Biochemist: What are the two sequences?

Structural biologist: The target is an AlpA family phage regulatory protein from Alphaproteobacteria, possibly just one domain of it: MTRARVLPICPPSALRRAQAAAYCGASAPYFDRMVGEGLLPAPRRLGDGVKVWLRAELDEALAALPADGDGAGGPNPCDRLLG

The starting design is a 94-residue helical minibinder: SIRETRRQLRELEKNLNRLRRLRKRIRRRNRALREQGPDPELEEAIRRDSRAVIRLTAALREQSNAIWNEVANDPRLAAMYEELVERMARKMAQ

Folding the sequences together gives this model.
Amino acid sequence: MTRARVLPICPPSALRRAQAAAYCGASAPYFDRMVGEGLLPAPRRLGDGVKVWLRAELDEALAALPADGDGAGGPNPCDRLLG
Amino acid sequence: SIRETRRQLRELEKNLNRLRRLRKRIRRRNRALREQGPDPELEEAIRRDSRAVIRLTAALREQSNAIWNEVANDPRLAAMYEELVERMARKMAQ
Repeated sequence: MTRARVLPICPPSALRRAQAAAYCGASAPYFDRMVGEGLLPAPRRLGDGVKVWLRAELDEALAALPADGDGAGGPNPCDRLLG
Repeated sequence: SIRETRRQLRELEKNLNRLRRLRKRIRRRNRALREQGPDPELEEAIRRDSRAVIRLTAALREQSNAIWNEVANDPRLAAMYEELVERMARKMAQ
């Protein structure tokens, strides 16, 4: 029986669709819509027929999402164009 | 000033139009993939455009927030800003 090391659990660097959706905190259908609209990155091909999402690209896209809250002048009307 | 705000809004509109065109191209190409099946060159083009959209969206949030924070409490300037937003919303709905 191999004794497991105590290491931090890290998300994989490349995620399949279900993992990528969960990583983003999204349902799979919502994730698909955002990818199709360009709000989340398009997948990369890992071999024939296997599609993966790079965690780093998902992180970049998530960092671009709006903060929940008002700025100094209230909600920015332009936000509805960006989401 | 009104002149400075107009200049900032013209630059914002330019970038919003670029975003609109990129998103439209992504949708068109994703539809083509669904209809034609896998196409590696088309998939790479979509991936390039998707990266551009994500980066442009982040830049647009910074740009638009900077302008909005300056104009939101001046009714005349805020009206100019909101007119741009409404014009772009109509174009993006097409």

Biochemist: And the site?

Structural biologist: It spans the target's loop around Gly38 to Pro43, the neighboring Arg44, a helix carrying Glu60 and Ala64, and the C-terminal tail from about Gly73 onward. The binder's second helix runs across the site, while its first and third helices flank the tail. All structures and effects on binding here are computed from predicted interfaces, not measured.

Biochemist: What does V53K/T57I/M92F do?

Structural biologist: It comes out level with the starting design in the prediction, so the start remains the current lead. Phe92 rests against the target's Leu81 as methionine does, one hydrophobic group replacing another. Lys53 only grazes the target's Gly38, where valine packs, and Ile57 makes little contact.

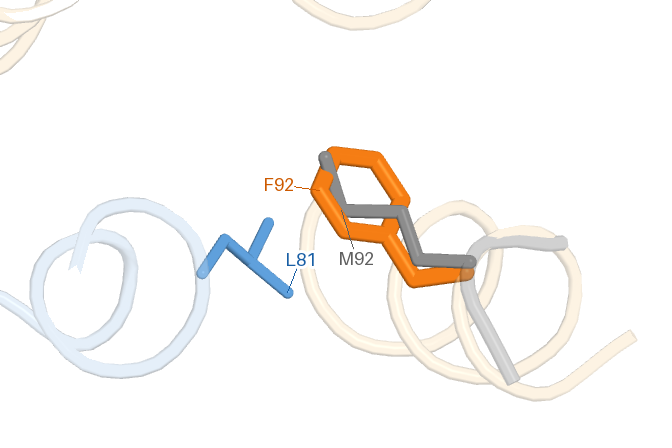
M92F beside the target's Leu81, with the old binder laid onto the new pose; the old side chain is gray, the new one orange and target residues blue. Dashes in these pictures mark polar contacts in a single prediction; the discussion ignores those that don't recur across predictions.

Biochemist: And L16K/R23H/I26E?

Structural biologist: The prediction is again about even, and the lead stays. Lys16 packs on the target's Leu81 and Leu82 instead of Cys78 and Leu81, presumably using its hydrocarbon stem. His23 gives up arginine's hydrogen bonds to the tail backbone, and Glu26 leaves the target's Gly38. New backbone hydrogen bonds from the binder's Ser50 and Trp68 may compensate.

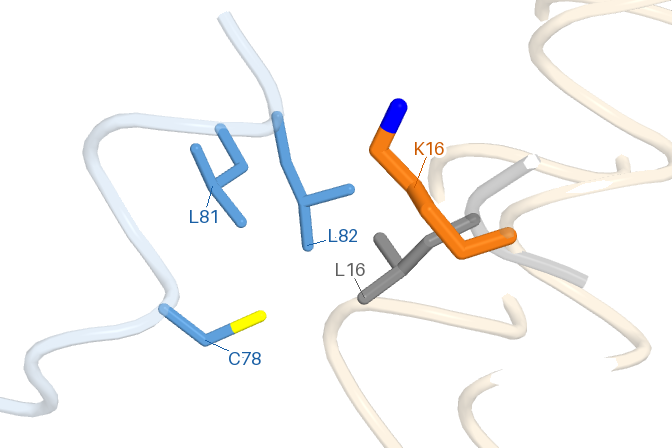
L16K with the target's Cys78, Leu81 and Leu82.

Biochemist: How about I54Y/T57W/Y81T?

Structural biologist: That variant comes out behind, with no reliable pose predicted. In the lead, the binder's Ile54 sits among the target's Leu40, Pro41, Glu60 and Ala61, and Tyr81 hydrogen-bonds to the target's Asn76 while covering Pro77 and Cys78. Threonine may be too short for Tyr81's job, or the two new rings may crowd the second helix's interface.

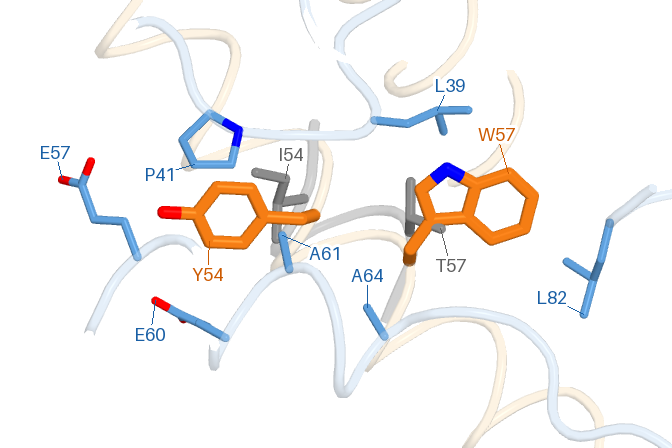
I54Y and T57W near the target's Pro41, Glu60, Ala64 and Leu82.

Biochemist: What happens with L16M/I26L/I54F?

Structural biologist: It falls behind in the prediction, and its placement is uncertain. Leu16 and Ile26 normally touch the target's tail and Gly38, respectively, and Ile54 lies between the loop and helix. All three replacements stay hydrophobic, so shape could matter, but the contacts don't identify a cause.

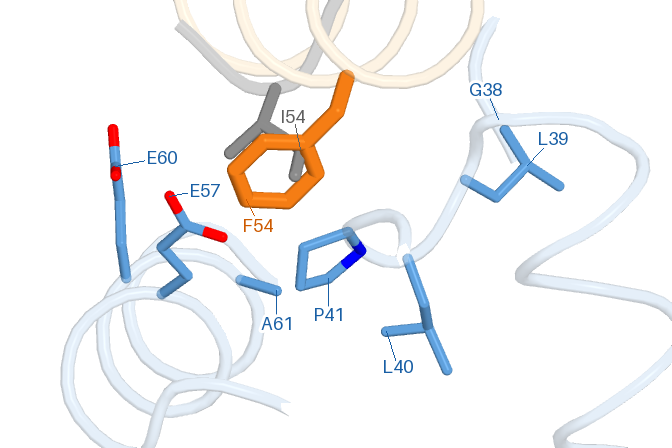
I54F near the target's Leu39, Leu40, Pro41, Glu60 and Ala61.

Biochemist: What about L16V/R55K/A72G?

Structural biologist: A predicted tie, which leaves the lead unchanged. Lys55 preserves arginine's salt bridge to the target's Glu60, so either positive side chain seems to serve. The shorter Val16 hardly reaches the target's Leu81, and Gly72 loses alanine's contact with Gly73, although the binder's Trp68 now packs there.

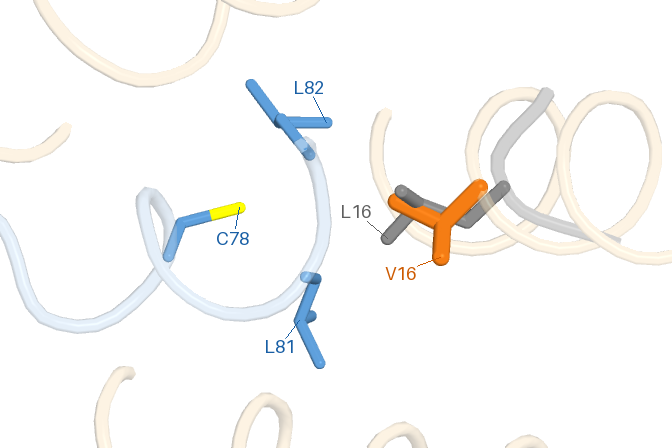
L16V with the target's Cys78, Leu81 and Leu82.

Biochemist: How does R23L/R51W/L60N fare?

Structural biologist: The prediction puts it behind, without a trustworthy pose. Leucine cannot make Arg23's hydrogen bonds, though histidine there is tolerated without them. Trp51 replaces a positive charge near the target's Arg44 with bulk. Asn60 puts a polar amide where leucine packs on the target's Leu82, a plausible cost that isn't isolated here.

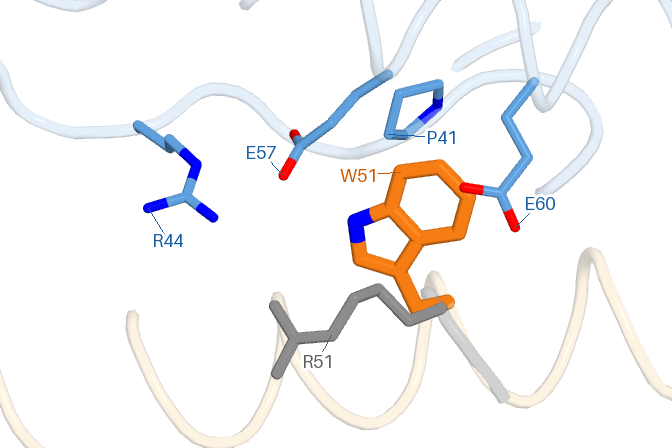
R51W near the target's Pro41, Arg44, Glu57 and Glu60.

Biochemist: And S50M/A58M/R61W?

Structural biologist: It comes out behind, and the modelled arrangement is unreliable. The binder's Arg61 hydrogen-bonds to the backbone of the target's Ala64, packs on Leu65, Pro66 and Leu82, and pairs with Asp79. Tryptophan offers surface but no charge. The methionines also replace small residues lying close to the target, so crowding is possible.

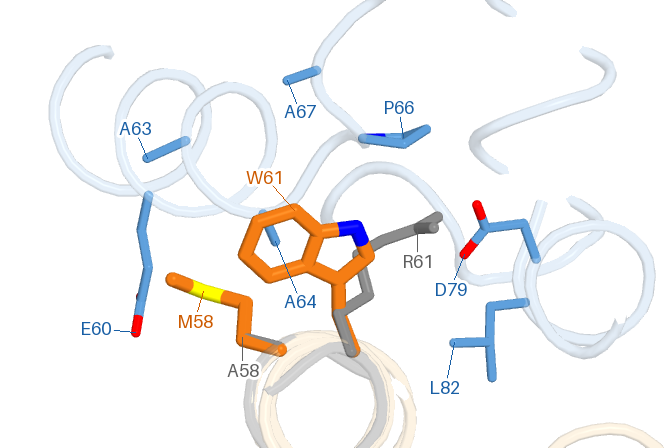
R61W and A58M laid onto the earlier pose, near the target's Ala64, Pro66, Asp79 and Leu82.

Biochemist: What does R31M/S50T/I54F give?

Structural biologist: This variant comes out ahead in the prediction and becomes the current lead, with all three edits kept. Phe54 retains isoleucine's contacts and adds the target's Leu39 and Ala64, while Met31 and Thr50 make no lasting contact. The binder's Arg51 also packs on the target's Glu57, and Thr57 on Ala64. The ring plausibly fills this largely nonpolar patch better, but I54F also appears in a variant that trails, so its companions matter.

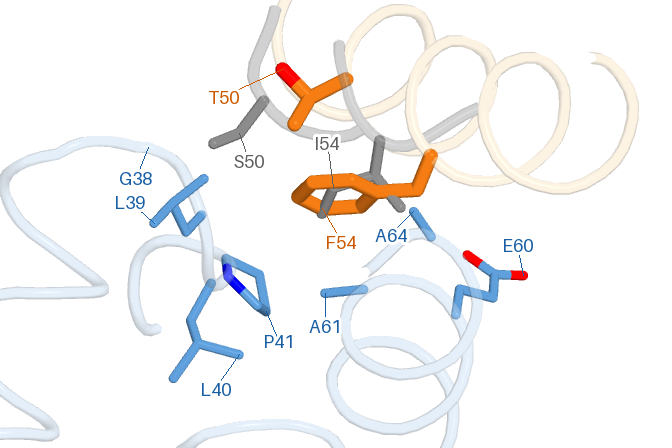
I54F and S50T with the target's Gly38 to Pro41, Glu60, Ala61 and Ala64.

Biochemist: On that background, what about R47E/R51Y/W68L?

Structural biologist: It comes out far behind, with no dependable pose predicted. In the lead, Trp68 lies along the target's Gly73 to Pro77, packing and hydrogen-bonding to the backbone. Leucine has neither the broad ring nor its NH donor. Tyr51 also removes a salt bridge to the target's Glu60. Glu47 might be expected to suit the target's Arg44 better than arginine does, but any benefit is hidden.

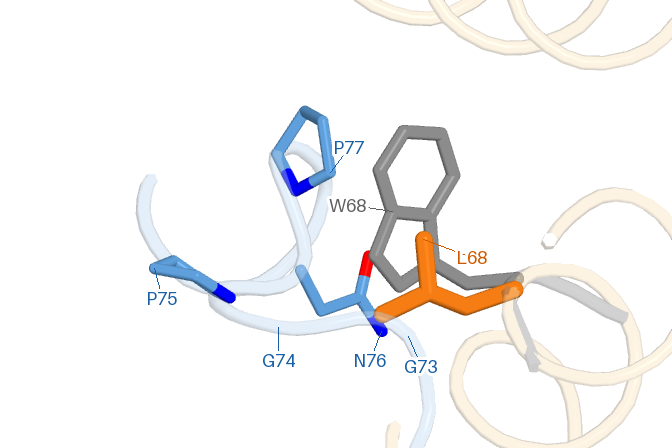
W68L laid onto the earlier pose, beside the target's Gly73 to Pro77.

Biochemist: And R51N/R55Y/N69S?

Structural biologist: That one trails the lead in the prediction. The binder's Arg51 and Arg55 both form salt bridges with the target's Glu60, whereas their neutral replacements hold no steady contact. Ser69 loses asparagine's hydrogen bonds to the backbone of the target's Ala72 and Gly73. Contacts with its Arg44 and Arg45 vanish too, suggesting that this end of the interface loosens without the charge pairing.

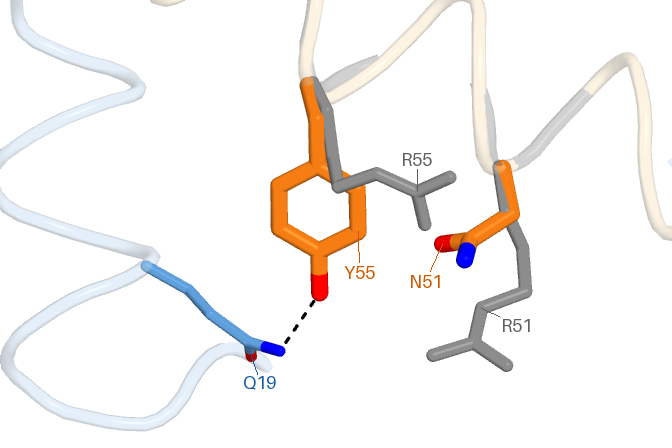
R51N and R55Y with the target's Gln19, the old binder laid onto the new pose.

Biochemist: What comes of R47E/W68Y/V85F?

Structural biologist: The prediction leaves it far behind and can't place it with confidence. Tyrosine is aromatic, but may not reproduce Trp68's fit along the tail. Phe85 adds bulk where valine nestles against the target's Pro77, Cys78 and Leu81. Both variants that replace Trp68 also carry R47E, so those effects can't be separated.

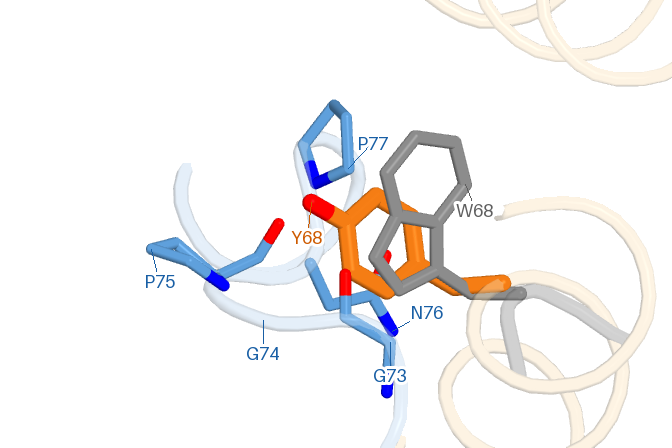
W68Y laid onto the earlier pose, beside the target's Gly73 to Pro77.

Biochemist: How about S64D/E82A/V85G?

Structural biologist: It lands far behind, and the predicted pose is doubtful. The binder's Ser64 hydrogen-bonds to the target's Asn76 and touches Cys78; aspartate brings a charge into that close fit, near the target's Asp79. Gly85 removes valine's packing and may weaken the third helix. Glu82 only brushes the target's Pro77, so its loss seems less likely to matter.

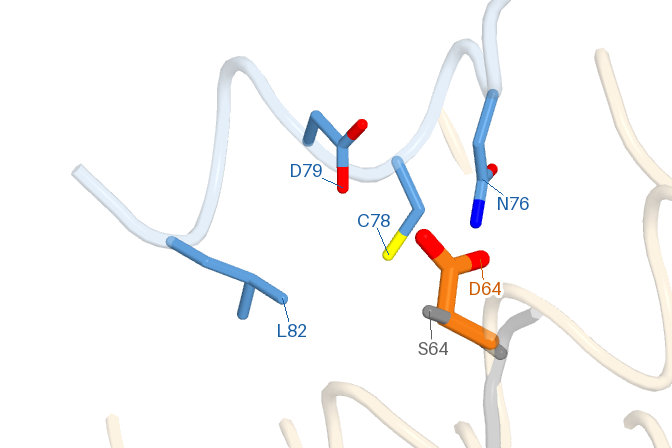
S64D laid onto the earlier pose, near the target's Asn76, Cys78, Asp79 and Leu82.

Biochemist: And R23E/F54H/M92F?

Structural biologist: It comes out behind in the prediction. His54 keeps none of phenylalanine's packing, perhaps because a smaller, polar ring suits that patch poorly. Glu23 loses arginine's hydrogen bonds to the backbone of the target's Leu81 and Leu82, and Phe92 only skims Leu81. Earlier ties involving positions 23 and 92 point toward His54, although a negative charge at 23 could also hurt.

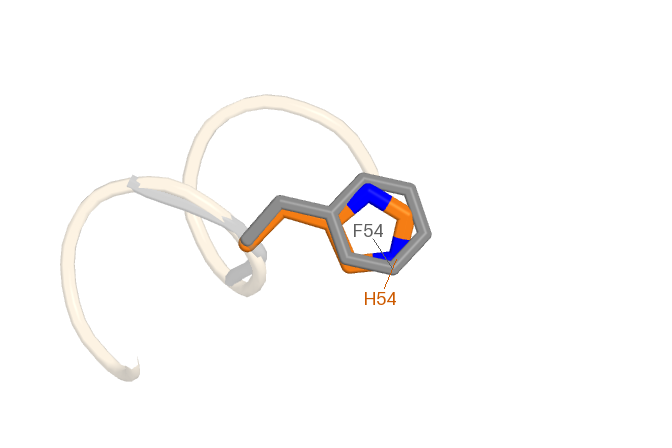
F54H with the old binder laid onto the new pose; no target residue is close enough to be drawn.

Biochemist: What does E43Q/E44Q/I67T do?

Structural biologist: It moves ahead in the prediction, and these edits enter the current lead. The contacts don't explain why. Gln43 loses glutamate's salt bridge to the target's Arg45, Gln44 loses a faint contact with the target's Arg44, and position 67 has no steady contact before or after.

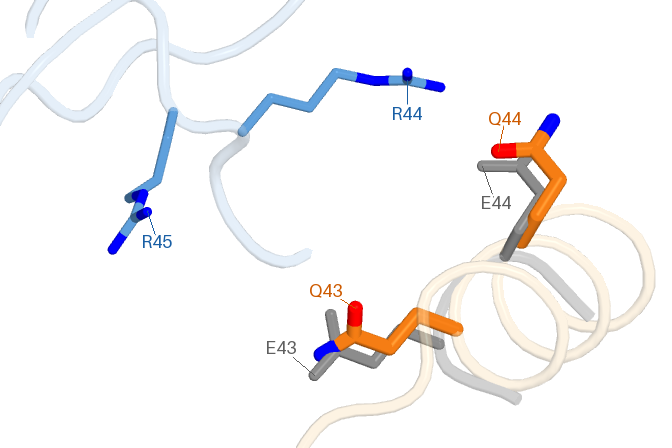
E43Q and E44Q near the target's Arg44 and Arg45.

Biochemist: Then Q43E/V53K/A72M?

Structural biologist: This comes out ahead in the prediction and takes over as the current lead. Lys53 hydrogen-bonds to the backbone of the target's Gly38, where the lead's valine has no stable contact; a long side chain ending in an amine can reach a loop carbonyl. Met72 packs on the target's Gly73 as alanine does, while Trp68 loses its contacts with Gly73 and Gly74. Restoring Glu43 doesn't restore its salt bridge. The new hydrogen bond may help, though V53K is also part of an earlier tie, where that bond is absent.

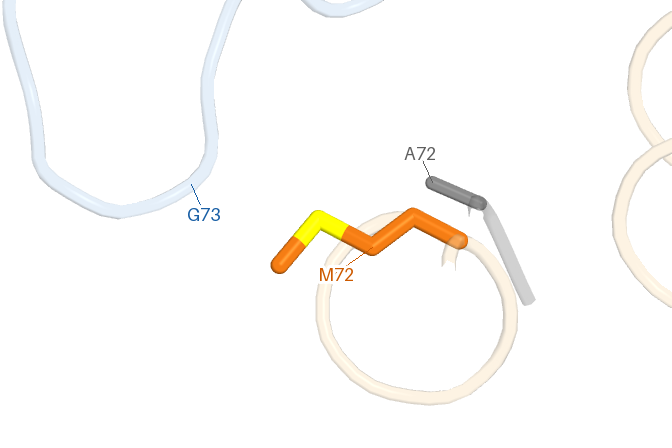
A72M beside the target's Gly73.

Biochemist: What about L16Q/L19V/L60Q?

Structural biologist: It drops far behind, with no credible pose in the prediction. These binder leucines face the target's Cys78, Leu81 and Leu82, with Leu19 only just in reach. Two glutamines and a shorter valine probably erode that hydrophobic surface. Position 16 tolerates lysine and valine elsewhere, whereas both variants with an amide at 60 fall behind, which casts more suspicion on losing Leu60.

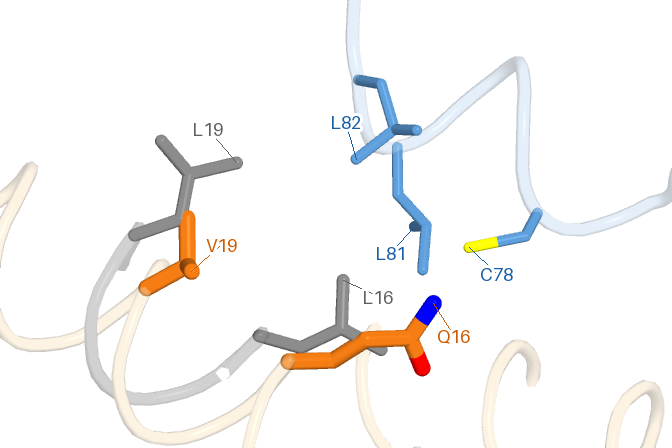
L16Q and L19V laid onto the earlier pose, near the target's Cys78, Leu81 and Leu82.

Biochemist: And A58P/N69D/M92P?

Structural biologist: The prediction puts it far behind and gives no secure placement. Ala58 packs on the target's Ala63 and Met92 on its Leu81, while Asn69 has no steady contact in this lead. Proline lacks a backbone NH, so it probably disrupts the binder's helices, especially at 58, midway along the second.

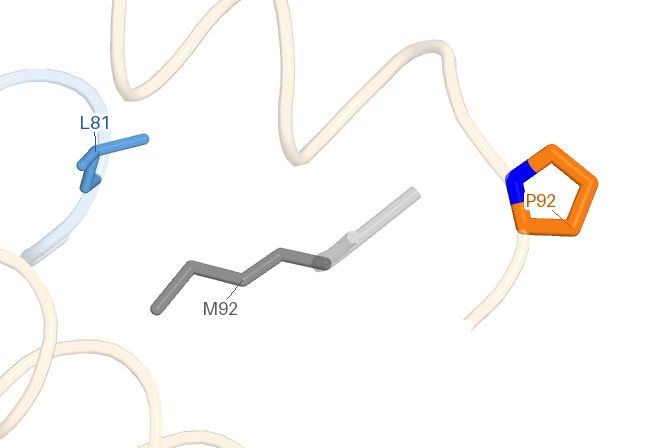
M92P laid onto the earlier pose, beside the target's Leu81.

Biochemist: Which design is best overall?

Structural biologist: The one carrying R31M/E44Q/S50T/V53K/I54F/I67T/A72M, with position 43 back to glutamate. It comes out far ahead of the start in the prediction, with a confidently modelled interface.

Its sequence is: SIRETRRQLRELEKNLNRLRRLRKRIRRRNMALREQGPDPELEQAIRRDTRAKFRLTAALREQSNATWNEVMNDPRLAAMYEELVERMARKMAQ

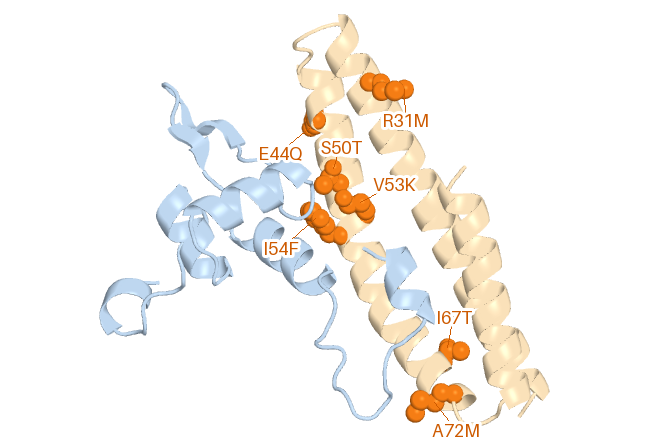
The whole final complex, with the target pale blue, the binder pale orange and side chains that differ from the start as orange spheres.

Biochemist: So what does this target want from a binder?

Structural biologist: The predictions favor covering two regions, though grouped edits make each assignment an inference. At the target's loop and helix, they favor phenylalanine at binder position 54, positive side chains at 51 and 55 facing Glu60, a small residue at 58, and possibly lysine at 53 for the Gly38 backbone. The binder's Arg61 links that region to the tail's Asp79 and Leu82.

Along the tail, they favor hydrophobic packing from the binder's Leu60 and Val85, supported by the more tolerant positions 16 and 92. Trp68 and Tyr81 supply rings that both pack and hydrogen-bond, and Ser64, Asn65 and Tyr81 supply polar partners for the target's Asn76.

The changes to avoid, going by the predictions, are polar residues at 54 or 60, neutralizing both 51 and 55, replacing Trp68, acid at 64, a much larger or smaller residue at 85, and proline within the helices.